# Fitting a nanobody to cell adhesion molecule 2

How can a binder cover exposed hydrophobic side chains while accommodating the charged and polar groups beside them? That is the problem posed by this site on an Ig-like C2-type domain of human cell adhesion molecule 2. All structures and outcomes here are computed predictions, untested by experiment.

Target: PSVKIIPSTPFPQEGQPLILTCESKGKPLPEPVLWTKDGGELPDPDRMVVSGRELNILFLNKTDNGTYRCEATNTIGQSSAEYVLI

Starting nanobody: QWQLVESGGGLVQAGGSLRLSCTASGFTFSIFLIGWYRQTAGNEREWVAFISTRGKTYYADSVKGRFTISRDNAKNTVYLQMNSLKPEDTAVYYCAAVGLVPKLGREVLEYYWGQGTPVTVSS

Predicted complex (target, then binder):
Amino acid sequence: PSVKIIPSTPFPQEGQPLILTCESKGKPLPEPVLWTKDGGELPDPDRMVVSGRELNILFLNKTDNGTYRCEATNTIGQSSAEYVLI
Amino acid sequence: QWQLVESGGGLVQAGGSLRLSCTASGFTFSIFLIGWYRQTAGNEREWVAFISTRGKTYYADSVKGRFTISRDNAKNTVYLQMNSLKPEDTAVYYCAAVGLVPKLGREVLEYYWGQGTPVTVSS
Repeated sequence: PSVKIIPSTPFPQEGQPLILTCESKGKPLPEPVLWTKDGGELPDPDRMVVSGRELNILFLNKTDNGTYRCEATNTIGQSSAEYVLI
Repeated sequence: QWQLVESGGGLVQAGGSLRLSCTASGFTFSIFLIGWYRQTAGNEREWVAFISTRGKTYYADSVKGRFTISRDNAKNTVYLQMNSLKPEDTAVYYCAAVGLVPKLGREVLEYYWGQGTPVTVSS
């Protein structure tokens, strides 16, 4: 895949921040980047804040477990990656 | 320079109540999630409650139904009302603020901590 999700820590912990960065190898993807959780919209927009290519989870909650997906679209096509938070 | 100051801690009997306050200065309080953590000796800090910029509240299971968090942005203050206190609630309580701050054309996650206020619940 042309995109990858890079977490800010390998050891996410409840009550701590977590930043997921949607990056490609070799080239930045064009805007916009779409973030989803478990195939749906991100919960809690005050707590899970998208800024540029980053999904900023300002405070991890037990309910945040799941599969996060970033999706980028340009004139050629669409690329996505997934990150599983446990 | 920013500052978070906790107050309201002390000694209380089991079953009693305390109200903690966290007052901010030196930054725009209204754009931050504000929360409370607690720590006992030899243990990592445990989150207790958070309140979002729009007033949505989050509670740890161990305090749900007993603690209430609220915010007053006009006073740059967040409160933690602690009812039905138990000896296991004994800890140093810390206020924390987390949010995105613009720096050099992008937003950066910042995390600010207070100094802590001790709470002792005796049986």

Residues are numbered sequentially along each chain, without an antibody numbering scheme.

## Trial 1

In the binder's CDR3 loop, Leu100 rests against target Val49 and Asn56. How does L100E alter recognition of the target?

Prediction: Recognition worsens greatly. No reliable binding pose emerges, plausibly because a charged carboxylate is costly to bury beside valine.

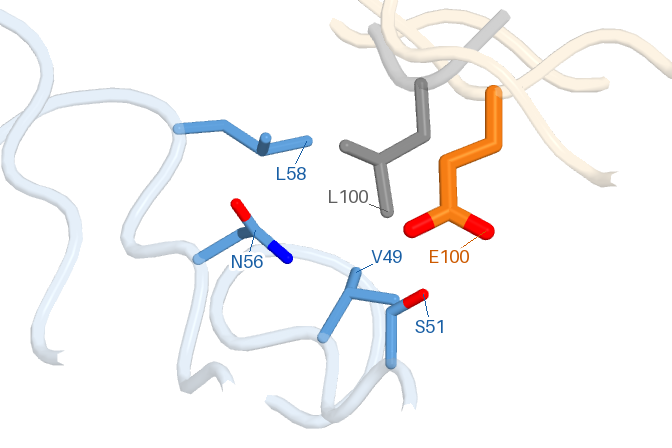
L100E beside target Val49 and Asn56, with the old side chain gray, the new one orange and target residues blue. These views use one predicted model apiece and draw its polar contacts as dashes; only those that persist from model to model count as bonds in the text.

## Trial 2

Binder Tyr58, in CDR2, hydrogen-bonds to target Asp44 and touches Arg47 and Phe59. Binder Leu109, in CDR3, covers target Pro17, Ile19 and Leu58. Could Y58Q+L109Q give a tighter hold?

Prediction: No, the hold stays similar. Binder Gln58 hydrogen-bonds to target Asn61, while Gln109 bonds to target Asn56 and still touches Ile19 and Leu58. New polar contacts may offset lost packing.

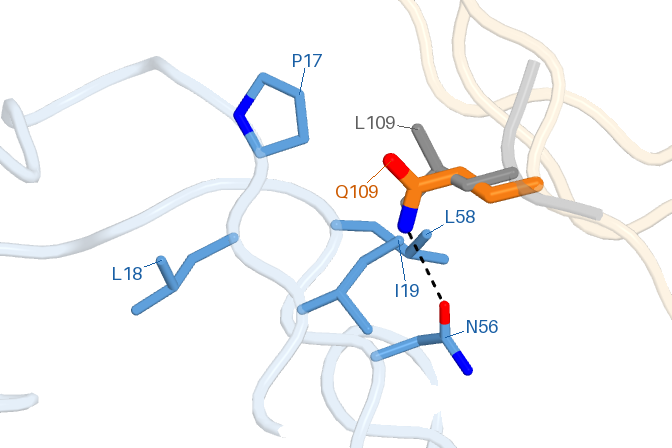
L109Q among target Pro17, Ile19, Asn56 and Leu58.

## Trial 3

The binder still has Leu100 against target Val49 and Asn56. How does L100Y look for binding?

Prediction: Poor; binding deteriorates sharply. The nanobody cannot be placed with confidence, suggesting that a bulky, polar-tipped ring does not fit where leucine does.

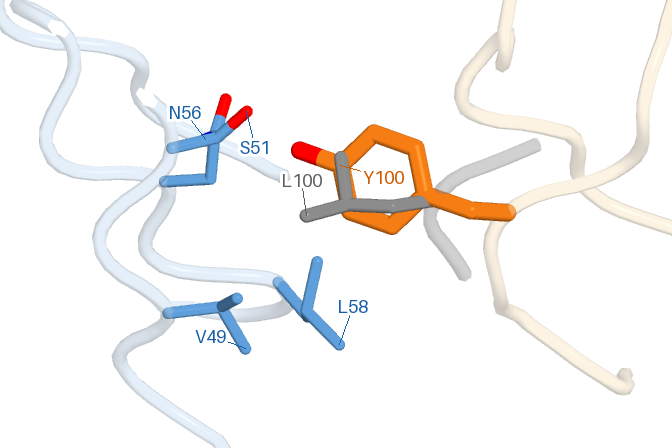
L100Y beside target Val49, Ser51, Asn56 and Leu58.

## Trial 4

Does L100S, which puts a small polar side chain at that same contact, strengthen the binder's hold?

Prediction: No, binding gets weaker. Again there is no dependable pose. Together, the three replacements suggest that this position needs a medium-sized aliphatic group.

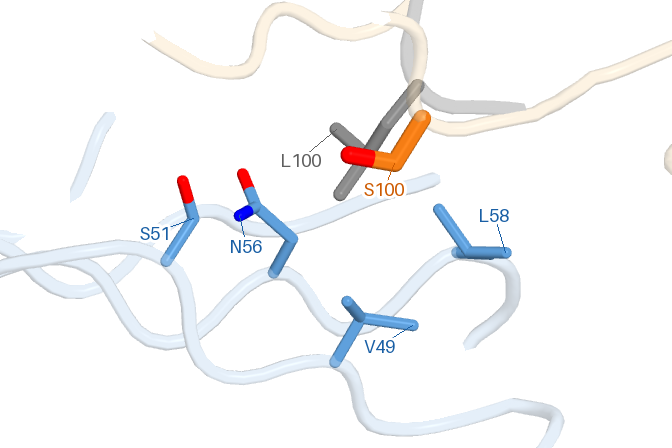
L100S beside target Val49, Ser51, Asn56 and Leu58.

## Trial 5

In CDR3, Val98 touches target Leu58 and Glu107 hydrogen-bonds to target Ser51. Is V98I+E107L worth pursuing?

Prediction: Not for binding, which is essentially unchanged. Binder Ile98 keeps the contact with target Leu58, while Leu107 only grazes target Ser51. The lost hydrogen bond may be worth little, or isoleucine may compensate.

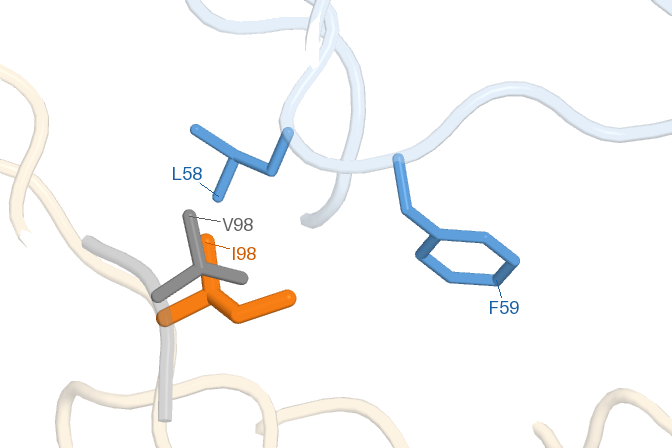
V98I beside target Leu58 and Phe59.

## Trial 6

Arg54 in CDR2 lies against target Asp46 and makes a backbone hydrogen bond with it. How does R54K alter recognition?

Prediction: Recognition is about the same. Binder Lys54 scarcely reaches the aspartate, so close contact here seems dispensable, at least while the positive charge remains.

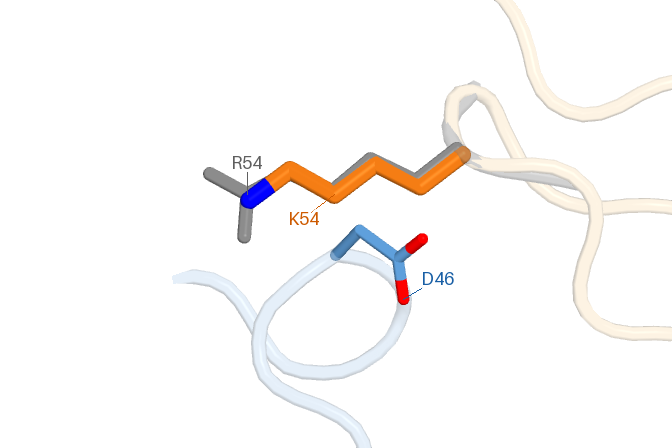
R54K beside target Asp46.

## Trial 7

Binder Leu109 sits on target Pro17, Ile19 and Leu58. Could L109I give a tighter hold?

Prediction: Yes, a tighter hold, making this the best design so far. Isoleucine keeps those contacts and adds target Asn56. Elsewhere, binder Thr53 gains hydrogen bonds to target Asp46, and binder Tyr58 reaches target Asn61. The different branching may subtly reseat the nanobody.

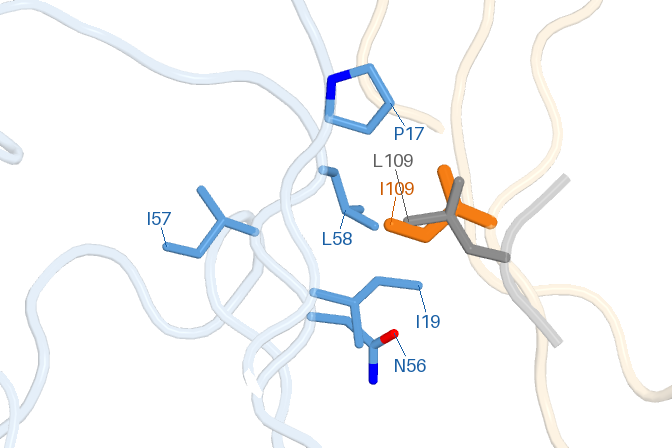
L109I among target Pro17, Ile19, Asn56 and Leu58.

## Trial 8

Ile34 in CDR1 has no consistent target contact, while Phe50 in CDR2 meets target Phe59. How does I34M+F50V look for binding?

Prediction: Promising; binding improves, and both substitutions carry forward. Binder Met34 also lacks a steady contact, and Val50 still meets target Phe59. The contacts do not explain the gain, and neither substitution can be credited alone.

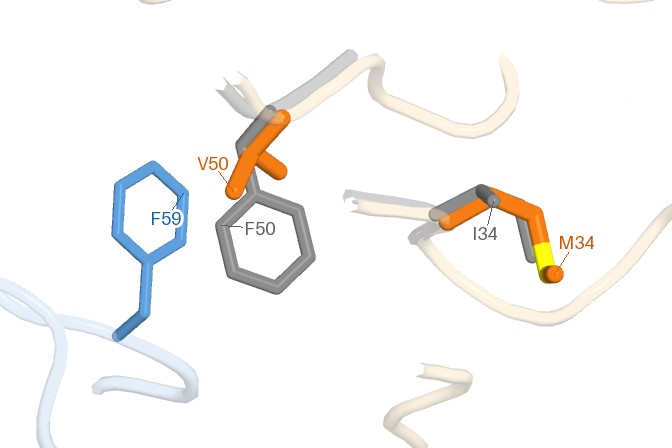
I34M+F50V shown with target Phe59.

## Trial 9

In CDR3, Ile109 touches target Pro17, Ile19, Asn56 and Leu58. Binder Tyr111 rests on target Pro17 and hydrogen-bonds to the backbone of Leu58. Does I109L+Y111L strengthen the hold?

Prediction: Yes, binding strengthens, and both substitutions join the best design so far. The restored Leu109 keeps all but target Asn56, and binder Leu111 keeps only target Pro17. Binder Tyr37 gains packing against target Gly15, while binder Thr53 loses its hydrogen bonds. The two leucines may fit well enough together to outweigh those losses, though their separate effects are unresolved.

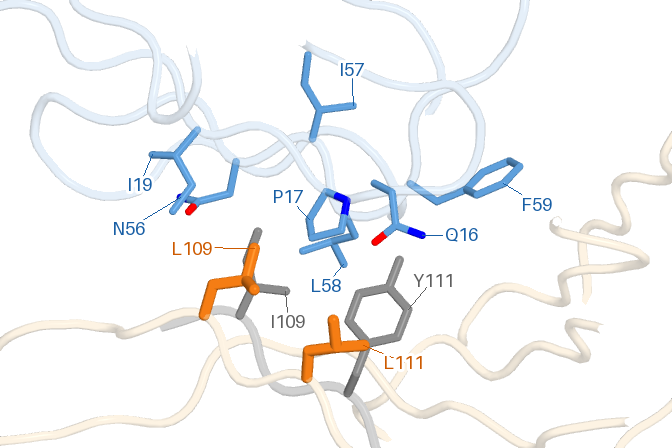
I109L+Y111L among target Pro17, Ile19, Asn56 and Leu58.

## Trial 10

Leu33 in CDR1 now covers target Leu58 and Phe59, and binder Arg54 touches target Asp46. Is L33R+R54S worth pursuing?

Prediction: No, it binds far worse. No convincing pose is found. Forcing a charge onto the hydrophobic patch is a likely cause, although removing one near the aspartate could contribute.

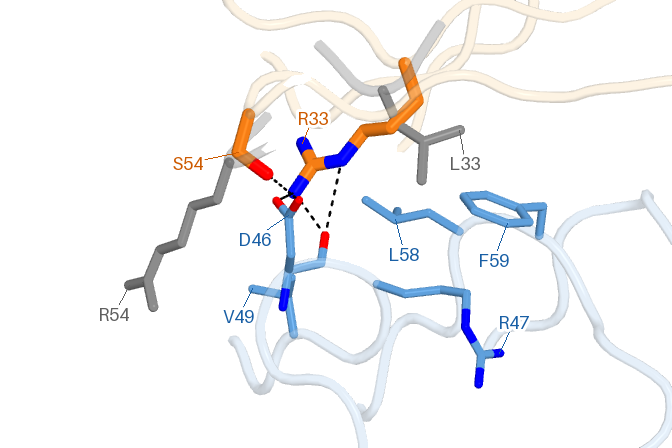
L33R+R54S near target Asp46, Arg47, Leu58 and Phe59.

## Trial 11

Binder Tyr58 hydrogen-bonds to target Asp44 and Arg47 and lies against Arg47 and Phe59. Binder Val98 touches target Leu58. How does Y58H+V98L alter recognition?

Prediction: Recognition worsens. Histidine keeps target Phe59 and bonds to Asn61 but loses Asp44 and Arg47. The new leucine only brushes target Pro17 and Leu58. Either the lost bonds or the looser packing could be responsible.

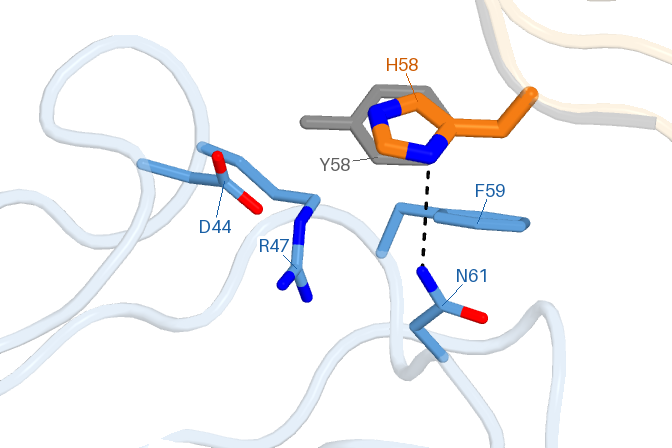
Y58H among target Asp44, Arg47, Phe59 and Asn61.

## Trial 12

Thr53 in CDR2 now makes only glancing contact with target Asp46. Could T53K give a tighter hold?

Prediction: No, the hold stays similar. Lysine settles against the aspartate without forming a salt bridge, perhaps because both charges remain well solvated.

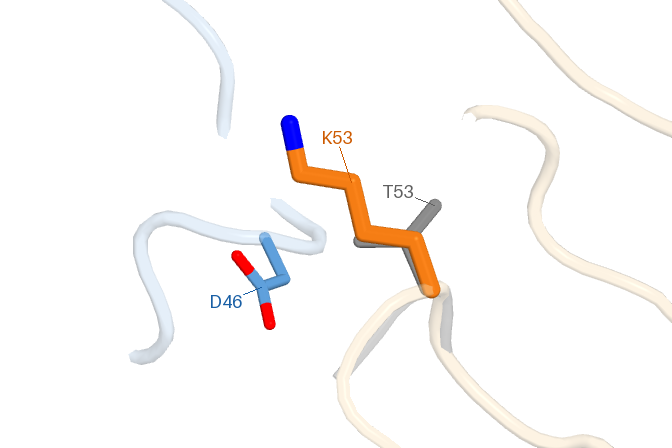
T53K beside target Asp46.

## Trial 13

Ser52 in CDR2 hydrogen-bonds to target Asp46. How does S52K look for binding?

Prediction: Poor; binding deteriorates. Lysine forms salt bridges with target Asp44 and Asp46 but also presses against positively charged Arg47. Meanwhile, binder Lys56 loses its salt bridge to target Asp44, Trp47 its hydrogen bond to target Glu14, and Leu33 its contact with target Leu58. The long side chain seems to disrupt more than it adds.

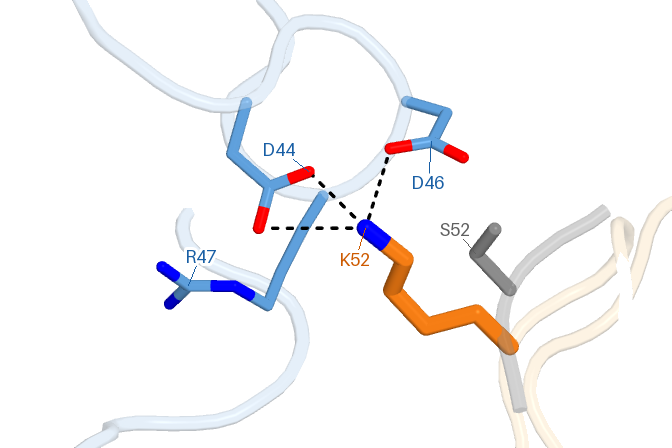
S52K among target Asp44, Asp46 and Arg47.

## Trial 14

Binder Leu33 covers target Leu58 and Phe59, and binder Ser52 bonds to target Asp46. Does L33M+S52H strengthen the hold?

Prediction: No, binding gets weaker. Methionine keeps both contacts and adds target Arg47, while histidine touches Asp46 without a hydrogen bond. Bonds from binder Tyr58 to target Arg47 and binder Glu107 to target Ser51 also disappear. Crowding at position 52 would fit trial 13, but methionine may share the blame.

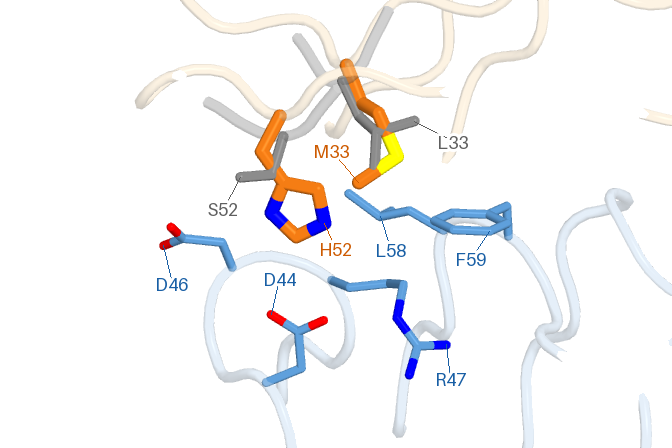
L33M+S52H near target Asp46, Arg47, Leu58 and Phe59.

## Trial 15

Binder Leu33 lies on target Leu58 and Phe59, whereas Val108 in CDR3 has no lasting target contact. Is L33P+V108P worth pursuing?

Prediction: No, it binds much worse, with no trustworthy pose. Proline restricts the backbone and removes its amide hydrogen, so either substitution could distort a binding loop.

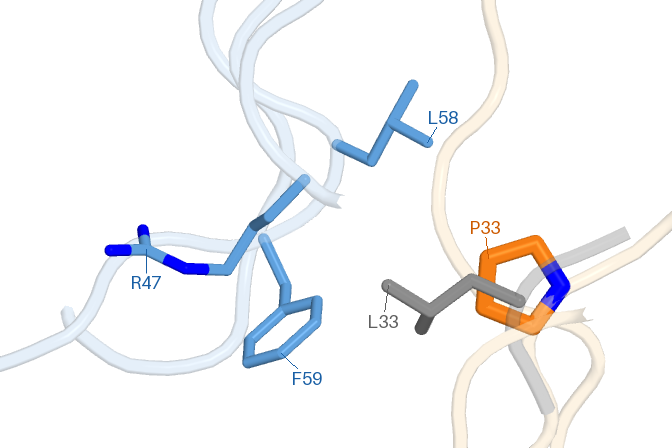
L33P beside target Arg47, Leu58 and Phe59.

## Trial 16

Binder Val50 touches target Phe59, and binder Val98 touches target Leu58. How does V50F+V98T alter recognition?

Prediction: Recognition worsens. Both positions keep their partners, but framework Trp47 loses contact with target Phe59. The restored ring may crowd that tryptophan, consistent with trial 8, or threonine's hydroxyl may suit the hydrophobic patch poorly.

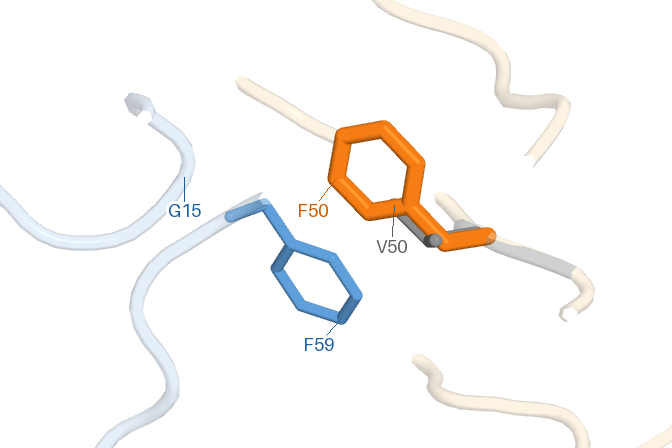
V50F beside target Gly15 and Phe59.

## What this target wants

The overall best design comes from trial 9 and differs from the start by I34M+F50V+Y111L. Its predicted binding is far better than the starting design's, and its modelled interface is moderately confident.

Final nanobody: QWQLVESGGGLVQAGGSLRLSCTASGFTFSIFLMGWYRQTAGNEREWVAVISTRGKTYYADSVKGRFTISRDNAKNTVYLQMNSLKPEDTAVYYCAAVGLVPKLGREVLELYWGQGTPVTVSS

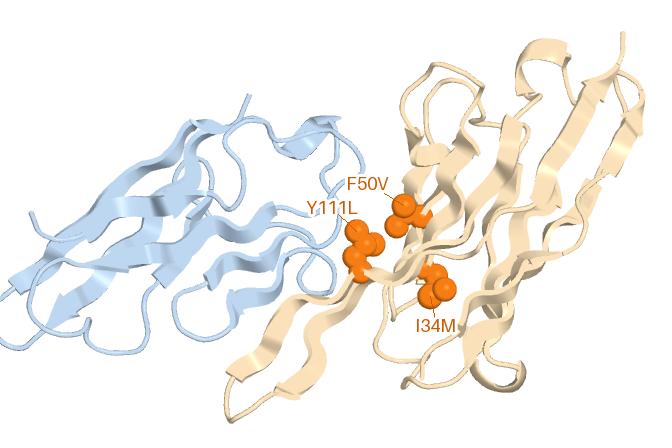
The final complex, with the target pale blue, the binder pale orange and the I34M+F50V+Y111L side chains as orange spheres.

The predictions favor aliphatic side chains over the target's hydrophobic surface. Binder Leu33, Val50 and Val98 cover target Leu58 and Phe59, binder Leu100 meets target Val49, and binder Leu109 and Leu111 cover the patch around target Pro17 and Ile19. Isoleucine also serves at 109. The evidence is clearest for Leu100, since most of the others change only in pairs.

Around this core, the predictions favor keeping the binder's small Ser52 bonded to target Asp46 and its aromatic Tyr58 bonded to target Asp44 and Arg47. Binder Tyr37 and Trp47 add packing and hydrogen bonds, and Lys56 and Asp61 add salt bridges. Binder positions 53 and 54 tolerate lysine without benefit.

The predictions argue against charged, small polar or aromatic replacements at binder position 100 and against bulk at 52, even when it brings salt bridges. Less certainly, they also discourage arginine or proline at 33.